Side-chain swaps in a nanobody against a DUF86 protein

The target is a DUF86 domain-containing protein from Subtercola boreus. The site is a largely helical surface with adjoining loops, where hydrophobic side chains lie among polar and charged ones.

Target sequence: MCSTPRDCAVNPEAREAERWERVDRTLEEVLDRLTQLEALGVRGRAQFDDESTLISLAAHSLLIQVGEAAKDLPEAFRSQHGQVSWKSLIGIRDRAAHLYNLIDWDVIFTTIVRDIPRDRAAVETIVRERGARPGI

Starting nanobody sequence: QVQLQESGGGLVQAGGSLRLSCAASGSGVSFPSMGWYRQAPGKQRELVAAISLYEYPVYANSVKGRFTISRDNAANTVYLQMNSLKPEDTAVYYCNVLDISGRGLFYDYWGQGTQVTVSS

In silico complex, binder last:
């Protein structure tokens, strides 16, 4: 929206609209990754543990992606929406790692089935409410 | 639709090396996991190695220390460097990728396979 820094300084409404557009795109990414993780959890522990599939490594990738997307949200926005466990999502790589630099697959699966659905529902509500009242 | 282009198989003497490549193109921007499987005649398909988007690898016990999986995320390409090859490694090697399309949909895509033959 702002094409130069001078545009943003002269037109504060365009600068503010650009910030909210970035927030909404990032929220959609967070929602997408959480939804995908929830779908992996619904497939059950047997598929997650099955070494003949790529599901557990996909979960590892998605957890890191959701943490990176959550980190890209402004800190003030995260503080305003404490119903989402932002710190937990951002720190997911550390929660997934074992003390000896091995992935703890039990921790990953537990996170997916217990924690991710709650945060997905909360983020979905935020997205829905922002869509109903854009720019407010 | 994901399309897979495998290359790098062939005939090699025991102790030799080969490098397999599989380039993936299609609907996904990134593939959260990619891997290599193999099937020898009369045996079931087995995982050889797999790798996450963030390059965390997993190996079958039979290939640890001899094979190395890697990926180039910009090219959506997965590689398998196979060193110290043994006749027991003789098999058709298949590339497998997991693609995510939309929310909650996952699709496995398989290559047509490339033959690796290790002579004694």
């Amino acid at each position: 929206m702002c094409s130069t820094p001078r545009d943003c300084a002269v037109n504060p409404e365009a600068r503010e609209a650009e910030r909210w557009e970035r927030v909404d795109r990032t929220l959609e990414e967070v929602l997408d990754r959480l939804t995908q993780l929830e779908a992996l959890g619904v497939r059950g522990r047997a598929q997650f543990d099955d070494e003949s599939t790529l599901i557990s490594l996909a979960a590892h990738s998605l957890l890191i992606q959701v943490g990176e997307a959550a980190k890209d949200l402004p800190e003030a926005f995260r503080s305003q929406h404490g119903q989402v466990s932002w710190k937990s999502l951002i720190g997911i790589r550390d929660r997934a790692a074992h003390l000896y630099n091995l992935i703890d697959w039990d921790v990953i699966f537990t996170t997916i089935v217990r924690d991710i659905p709650r945060d997905r529902a909360a983020v979905e509500t935020i997205v829905r409410e922002r869509g109903a009242r854009p720019g407010i | 639709q994901v399309q897979l282009q495998e290359s790098g198989g062939g005939l090699v003497q025991a102790g030799g090396s080969l490098r397999l490549s599989c380039a993936a193109s299609g609907s996904g921007v990134s593939f959260p996991s990619m891997g290599w499987y193999r099937q020898a005649p009369g045996k079931q398909r087995e995982l050889v190695a797999a790798i996450s988007l963030y390059e965390y690898p997993v190996y079958a016990n039979s290939v640890k220390g001899r094979f190395t999986i890697s990926r180039d995320n910009a090219a959506n390409t997965v590689y398998l460097q196979m060193n110290s090859l043994k006749p027991e490694d003789t098999a058709v090697y298949y590339c497998n990728v997991l693609d995510i399309s939309g929310r909650g949909l996952f699709y496995d895509y398989w290559g047509q396979g490339t033959q690796v033959t290790v002579s004694s």

All structures and outcomes come from a structure prediction model, so real binding may differ. Numbering is sequential along each chain and follows no antibody scheme. Each variant is built on and compared with the parent, the best design up to that point. Swaps are always in the nanobody, and target residues are marked as such.

The first variant swaps Tyr54 to Leu in CDR2 and ranks worse than the parent. Leucine touches the same target residues as tyrosine, Ser61, Ile64 and Gln65, but the neighbouring nanobody Leu53 loses its backbone hydrogen bond to target Ser61. A flat ring may seat this loop against the helix better than a branched chain does.

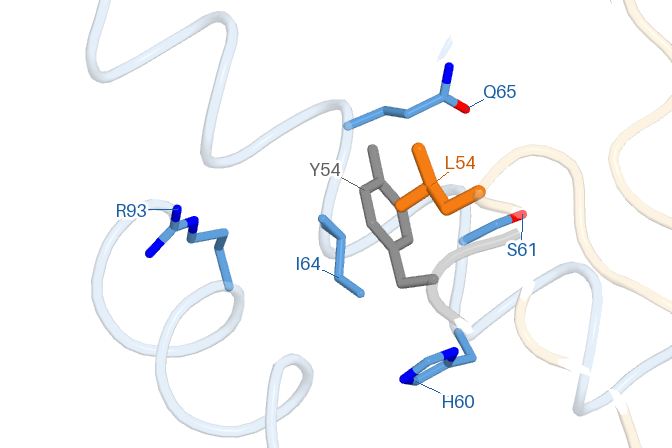
Tyr54 to Leu near target Ser61, Ile64 and Gln65, with the old side chain gray, the new one orange and target residues blue. Each close-up shows one of several predicted models, with close polar atoms joined by dashes; only those that persist from model to model count as bonds in the text.

With Tyr54 to Thr, predicted binding is reduced. The shorter threonine keeps target Ser61 and Gln65 but no longer reaches Ile64, and the backbone hydrogen bond from nanobody Leu53 disappears again. That two different non-aromatic residues share this loss suggests that the ring supports the adjacent backbone.

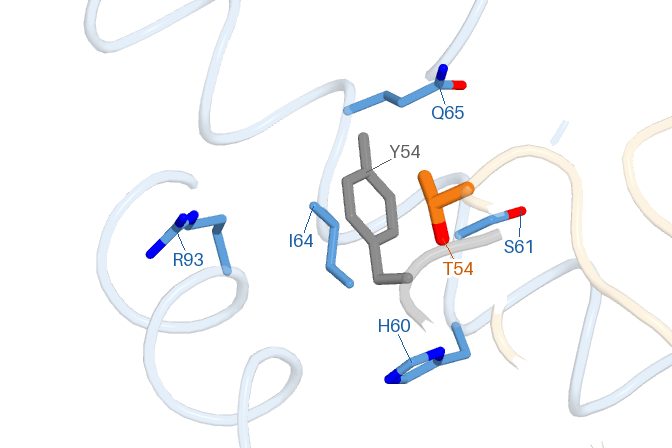
Tyr54 to Thr beside target Ser61, Ile64 and Gln65.

Tyr56 to His, also in CDR2, is inferior by the score. Tyrosine rests against target Ile103, whereas histidine lies against target His60 and Tyr100. The smaller, more polar ring may gain less from burial among these side chains.

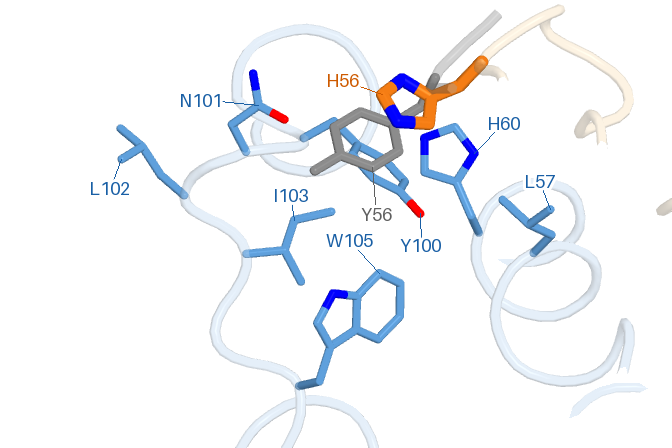
Tyr56 to His with target His60, Tyr100 and Ile103.

The next variant combines Pro32 to Asn in CDR1 with Gly102 to Glu and Phe106 to Tyr in CDR3, and is predicted to bind worse. Asparagine gives up proline's packing on target Ala58 and its backbone hydrogen bond to target Ser61. Glutamate loses glycine's backbone bond to target Gln36 and only grazes target Thr35 and Asp32, the latter a like charge. Tyrosine keeps target Leu40 but trades Gln36 and Leu62 for Arg43. Any of these changes could contribute.

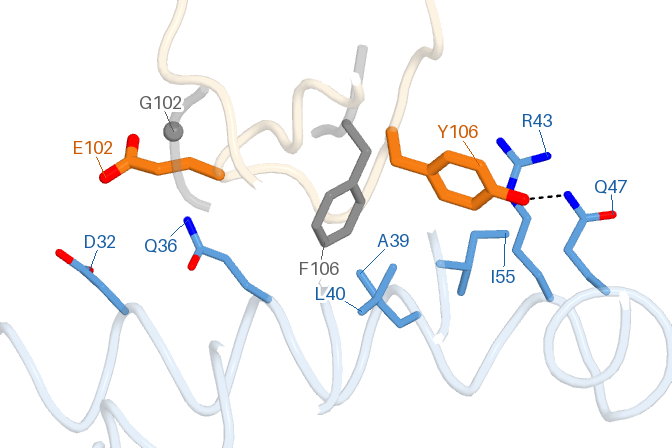
Phe106 to Tyr and Gly102 to Glu near target Asp32, Gln36, Leu40 and Arg43.

Met34 to Tyr in CDR1 ranks far worse. Both side chains make only marginal contact with target Leu54, so direct contacts do not explain the drop. This position usually points into the nanobody core, where a bulky ring could displace nearby residues. Consistent with that, nanobody Ser33 loses target Ala58 and nanobody Asn96 loses target Leu54.

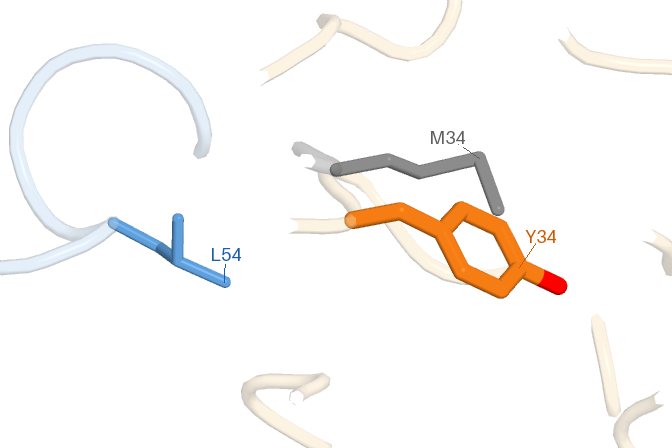
Met34 to Tyr with target Leu54.

Swapping the nanobody's Ser52 to Leu in CDR2 is predicted to diminish binding greatly. The serine sits against target Leu57 and hydrogen-bonds to target His60, while the leucine variant cannot be placed reliably on the target. Leucine has no hydroxyl for that bond and is probably too large for the space.

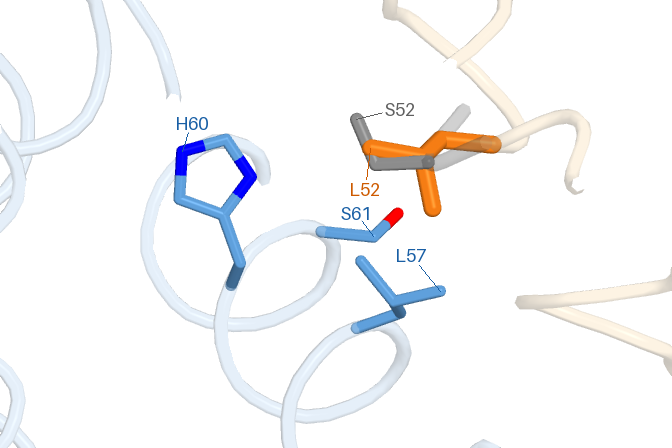
Nanobody Ser52 to Leu beside target Leu57, His60 and Ser61.

Pro32 to Phe, Gly102 to Phe and Gly104 to Pro together are far inferior by the score. Phe32 spreads over target Ala58, Ser61, Leu62 and Gln65, but lacks proline's backbone hydrogen bond. Phe102 loses the bond to target Gln36 and finds no lasting contact, and Pro104 remains at the fringe. Glycine allows backbone angles that other residues disfavor, so replacing two may distort CDR3, although the swaps cannot be separated here.

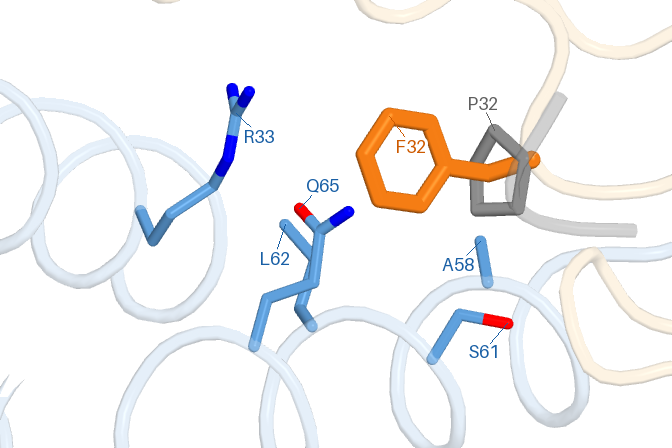
Pro32 to Phe near target Ala58, Ser61, Leu62 and Gln65.

Predicted binding is reduced by Ala50 to Val in CDR2. Alanine only brushes target Leu54 and Leu57, while valine packs against both and against target Thr53. However, the nanobody's framework Tyr37 loses its hydrogen bond to the backbone of target Ser52 and its packing on target Ser52 and Leu54. The added bulk seems to push that part of the target away from the framework.

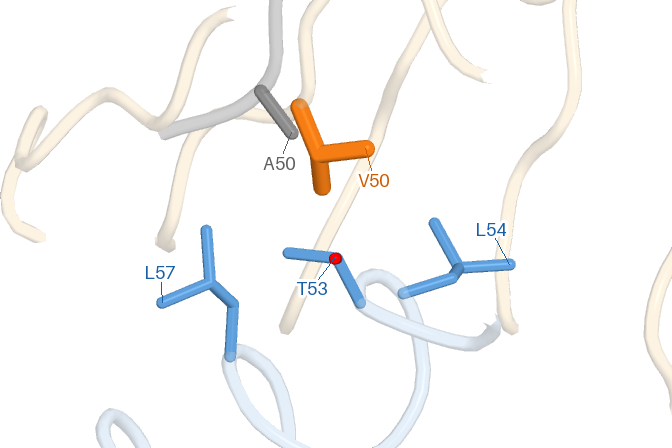
Ala50 to Val with target Thr53, Leu54 and Leu57.

Leu98 to Trp in CDR3 ranks worse. Leucine lies on target Leu54, whereas the larger indole reaches target Arg43 and Ile55 instead. Nanobody Ser33 also loses its hydrogen bond and its packing on target Leu57 and Ala58. Tryptophan appears to shift the fit around the target helix, and new contacts elsewhere do not compensate.

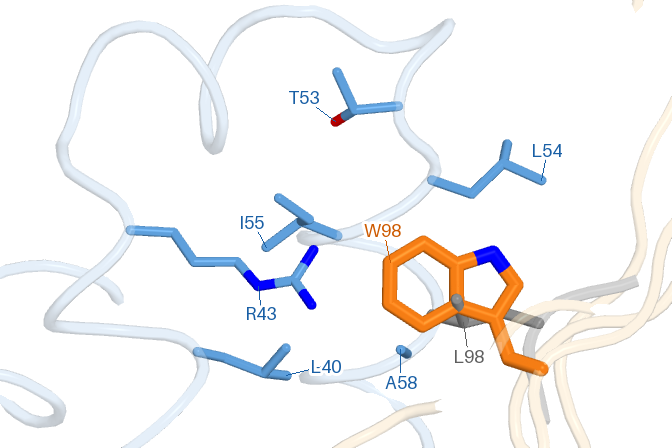
Leu98 to Trp among target Arg43, Leu54 and Ile55.

Tyr56 to Phe leaves predicted binding essentially unchanged, and the parent is kept. The ring moves from target Ile103 to His60 and Tyr100, the same partners that histidine found. The hydroxyl therefore looks dispensable, and the contrast with histidine suggests that a nonpolar side chain suits this spot.

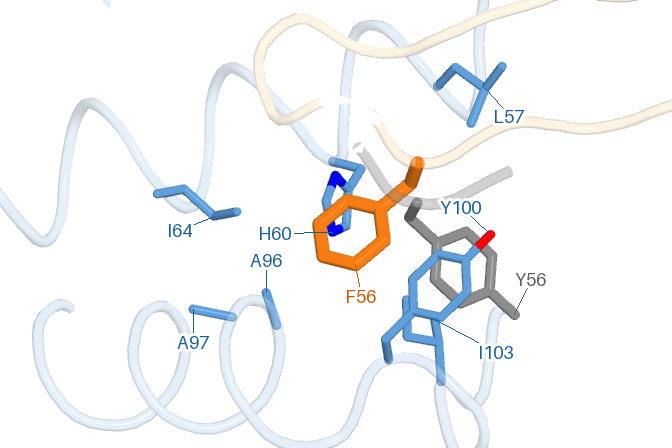
Tyr56 to Phe with target His60, Tyr100 and Ile103.

A variant with Ala50 to Asp, Val97 to Thr and Gly104 to Val is predicted to bind far worse. All three original residues touch the target only lightly, yet no dependable complex emerges. A charge beside target Leu54 and Leu57 is a plausible cause, but the two CDR3 swaps could also disturb the nanobody's own structure.

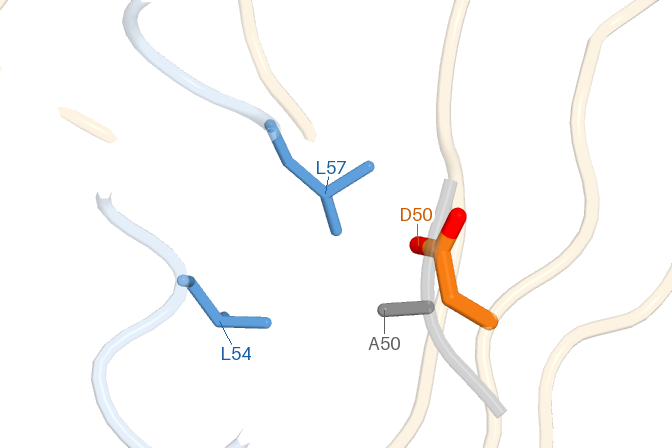
Ala50 to Asp near target Leu54 and Leu57.

Tyr54 to His, Val58 to Asp and Gly102 to Ser together rank far worse. The binding arrangement becomes too uncertain to assign new contacts. In the parent, these positions supply the ring on target Ser61, Ile64 and Gln65, a hydrophobic contact with target Leu57, and a backbone bond to target Gln36. All three become more polar, and their individual effects are unknown.

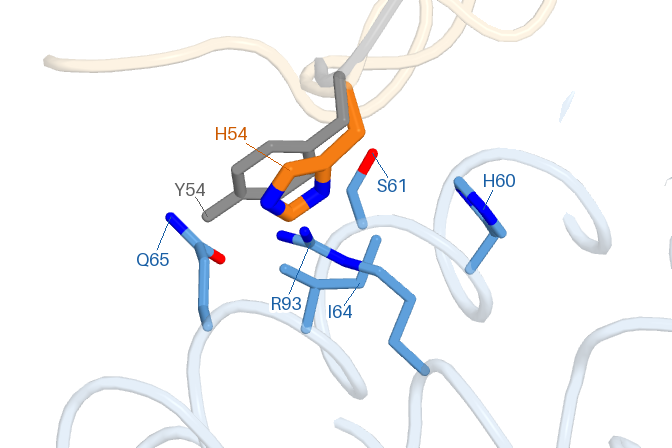
Tyr54 to His near target Ser61, Ile64 and Gln65, with the variant overlaid on the parent's pose.

Ser33 to Ala in CDR1 is superior by the score and becomes the new parent. Alanine gives up serine's hydrogen bond to the backbone of target Leu54 but keeps the packing on target Leu54, Leu57 and Ala58. Nanobody Tyr56 also gains target Leu57, while nanobody Asn96 loses target Leu54. In so nonpolar a patch, the hydrogen bond may not repay the cost of stripping water from a hydroxyl.

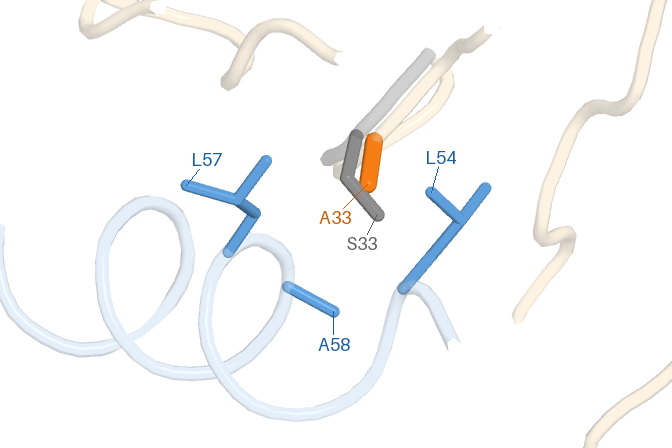
Ser33 to Ala against target Leu54, Leu57 and Ala58.

On this Ala33 parent, Leu98 to His is predicted to diminish binding. Histidine touches target Leu54 just as leucine does, so the contacts alone give no explanation. Taken with the tryptophan variant, the result suggests that a compact aliphatic chain matches this hydrophobic surface better than a ring.

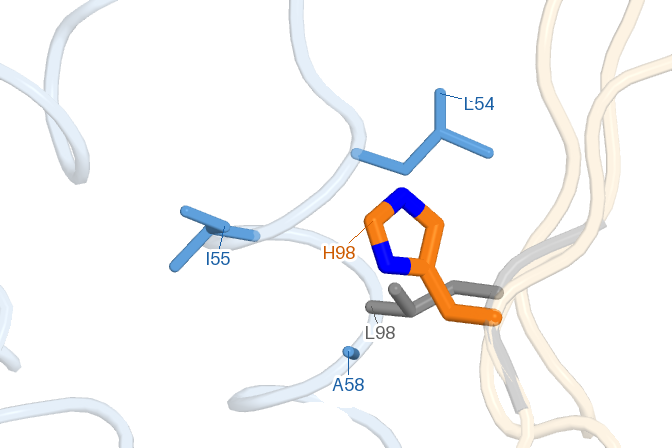
Leu98 to His with target Leu54, Ile55 and Ala58.

With Pro32 to Phe, Tyr54 to Phe and Val58 to Lys, predicted binding is improved, and all three are carried forward. Phe32 keeps target Ala58 and the backbone bond to target Ser61, while adding packing on target Gln36, Ser61 and Leu62. Phe54 retains tyrosine's packing, though it loses a hydrogen bond to target Glu68 seen in this parent. Lys58 still lies along target Leu57, and it hydrogen-bonds to the backbone of target Glu51 and Thr53, as suits a long chain with a charged tip. No swap can be credited alone, but the earlier Phe32 variant's poor rank now seems more likely to reflect its glycine replacements.

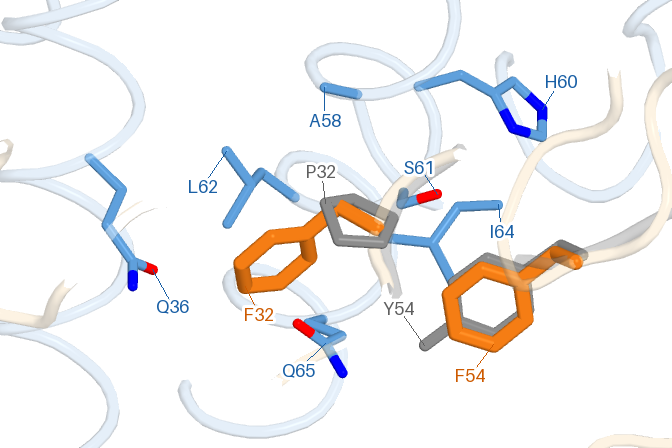
Pro32 to Phe and Tyr54 to Phe near target Gln36, Ala58, Ser61, Leu62, Ile64 and Gln65.

Pro57 to Ala in CDR2 ranks about level with the parent and is not adopted. Neither residue makes sustained contact with the target, and the loop apparently does not depend on proline's rigidity.

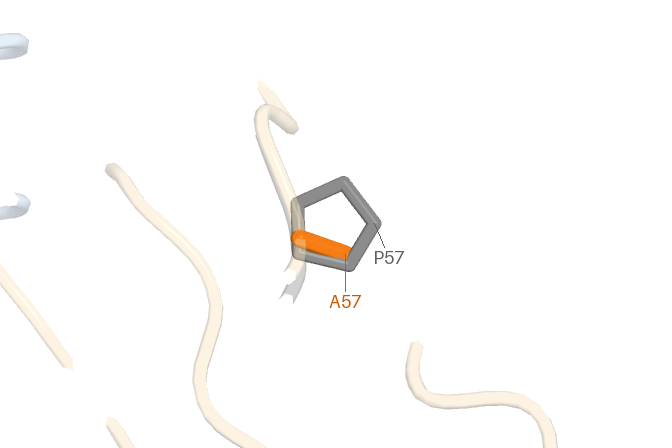
Pro57 to Ala, with no target residue near enough to be drawn.

Tyr56 to Leu is predicted to boost binding and joins the parent. Tyrosine by now contacts target Leu57, His60, Tyr100 and Trp105. Leucine keeps the first three and exchanges Trp105 for target Leu99, while nanobody Lys58 gains target Tyr100. Given the histidine and phenylalanine results, this pocket seems to want hydrophobicity without needing a ring, and a branched chain may fit it more closely.

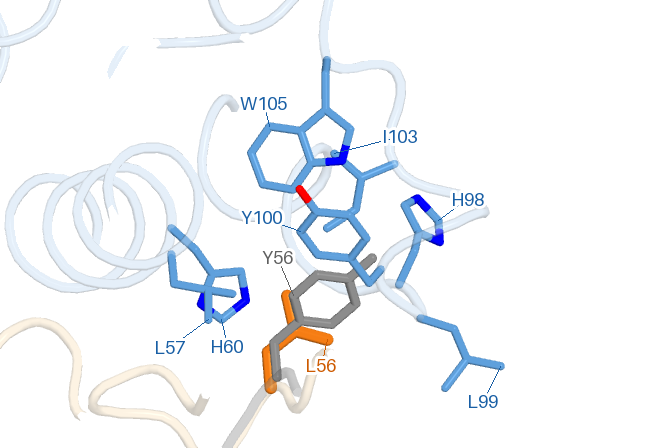
Tyr56 to Leu among target Leu57, His60, Leu99, Tyr100 and Trp105.

The combination of Phe54 to Trp, Leu56 to Phe and Phe106 to Met is inferior by the score. Trp54 adds packing on target Glu68 and a hydrogen bond to the backbone of target Ser61. Phe56 trades target Leu99 and Tyr100 for Ile103 and Trp105, and Met106 keeps target Leu40, Arg43 and Ile55 but loses Ala39. Nanobody Leu53 and Lys58 also lose contacts. Undoing the favorable leucine may explain part of the decline, but the swaps are not tested separately.

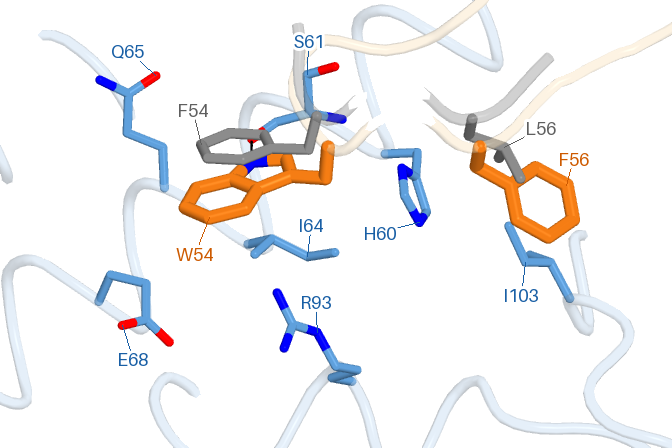
Leu56 to Phe and Phe54 to Trp near target His60, Ser61, Ile64, Gln65, Glu68 and Ile103.

The best design overall carries Pro32 to Phe, Ser33 to Ala, Tyr54 to Phe, Tyr56 to Leu and Val58 to Lys. It ranks far better than the starting nanobody, and its interface is predicted with confidence.

Final nanobody sequence: QVQLQESGGGLVQAGGSLRLSCAASGSGVSFFAMGWYRQAPGKQRELVAAISLFELPKYANSVKGRFTISRDNAANTVYLQMNSLKPEDTAVYYCNVLDISGRGLFYDYWGQGTQVTVSS

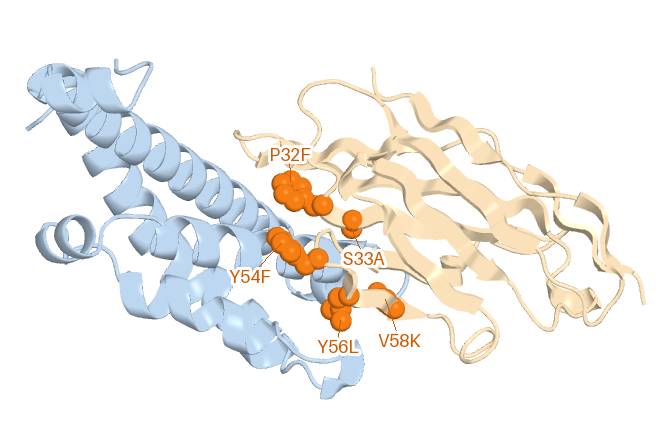
The final complex, with the target pale blue, the nanobody pale orange and the side chains that differ from the start as orange spheres.

For this target, the predictions favor close, mostly nonpolar packing along the helix from target Leu54 to Gln65. Nanobody position 33 suits a small nonpolar residue facing target Leu54, Leu57 and Ala58. Position 54 suits a phenyl ring over target Ser61, Ile64 and Gln65, and positions 56 and 98 suit leucine, against target Leu57, His60, Leu99 and Tyr100 and against target Leu54 and Ile55, respectively. Nanobody Phe32 and Lys58 fit well, though they are supported only as part of a combination, and the retained Phe106 covers target Ala39, Leu40, Arg43 and Ile55.

The favored designs also keep hydrogen bonds from nanobody Ser52 to target His60, from nanobody Tyr37 to the backbone of target Ser52, and from the nanobody backbone to target Ser61 and Gln36. The predictions argue against added bulk at nanobody positions 34, 50, 52 and 98, against leucine or threonine at 54, and against histidine at 56 or 98. Replacing the CDR3 glycines at 102 and 104 also looks risky, although that evidence comes only from combined swaps.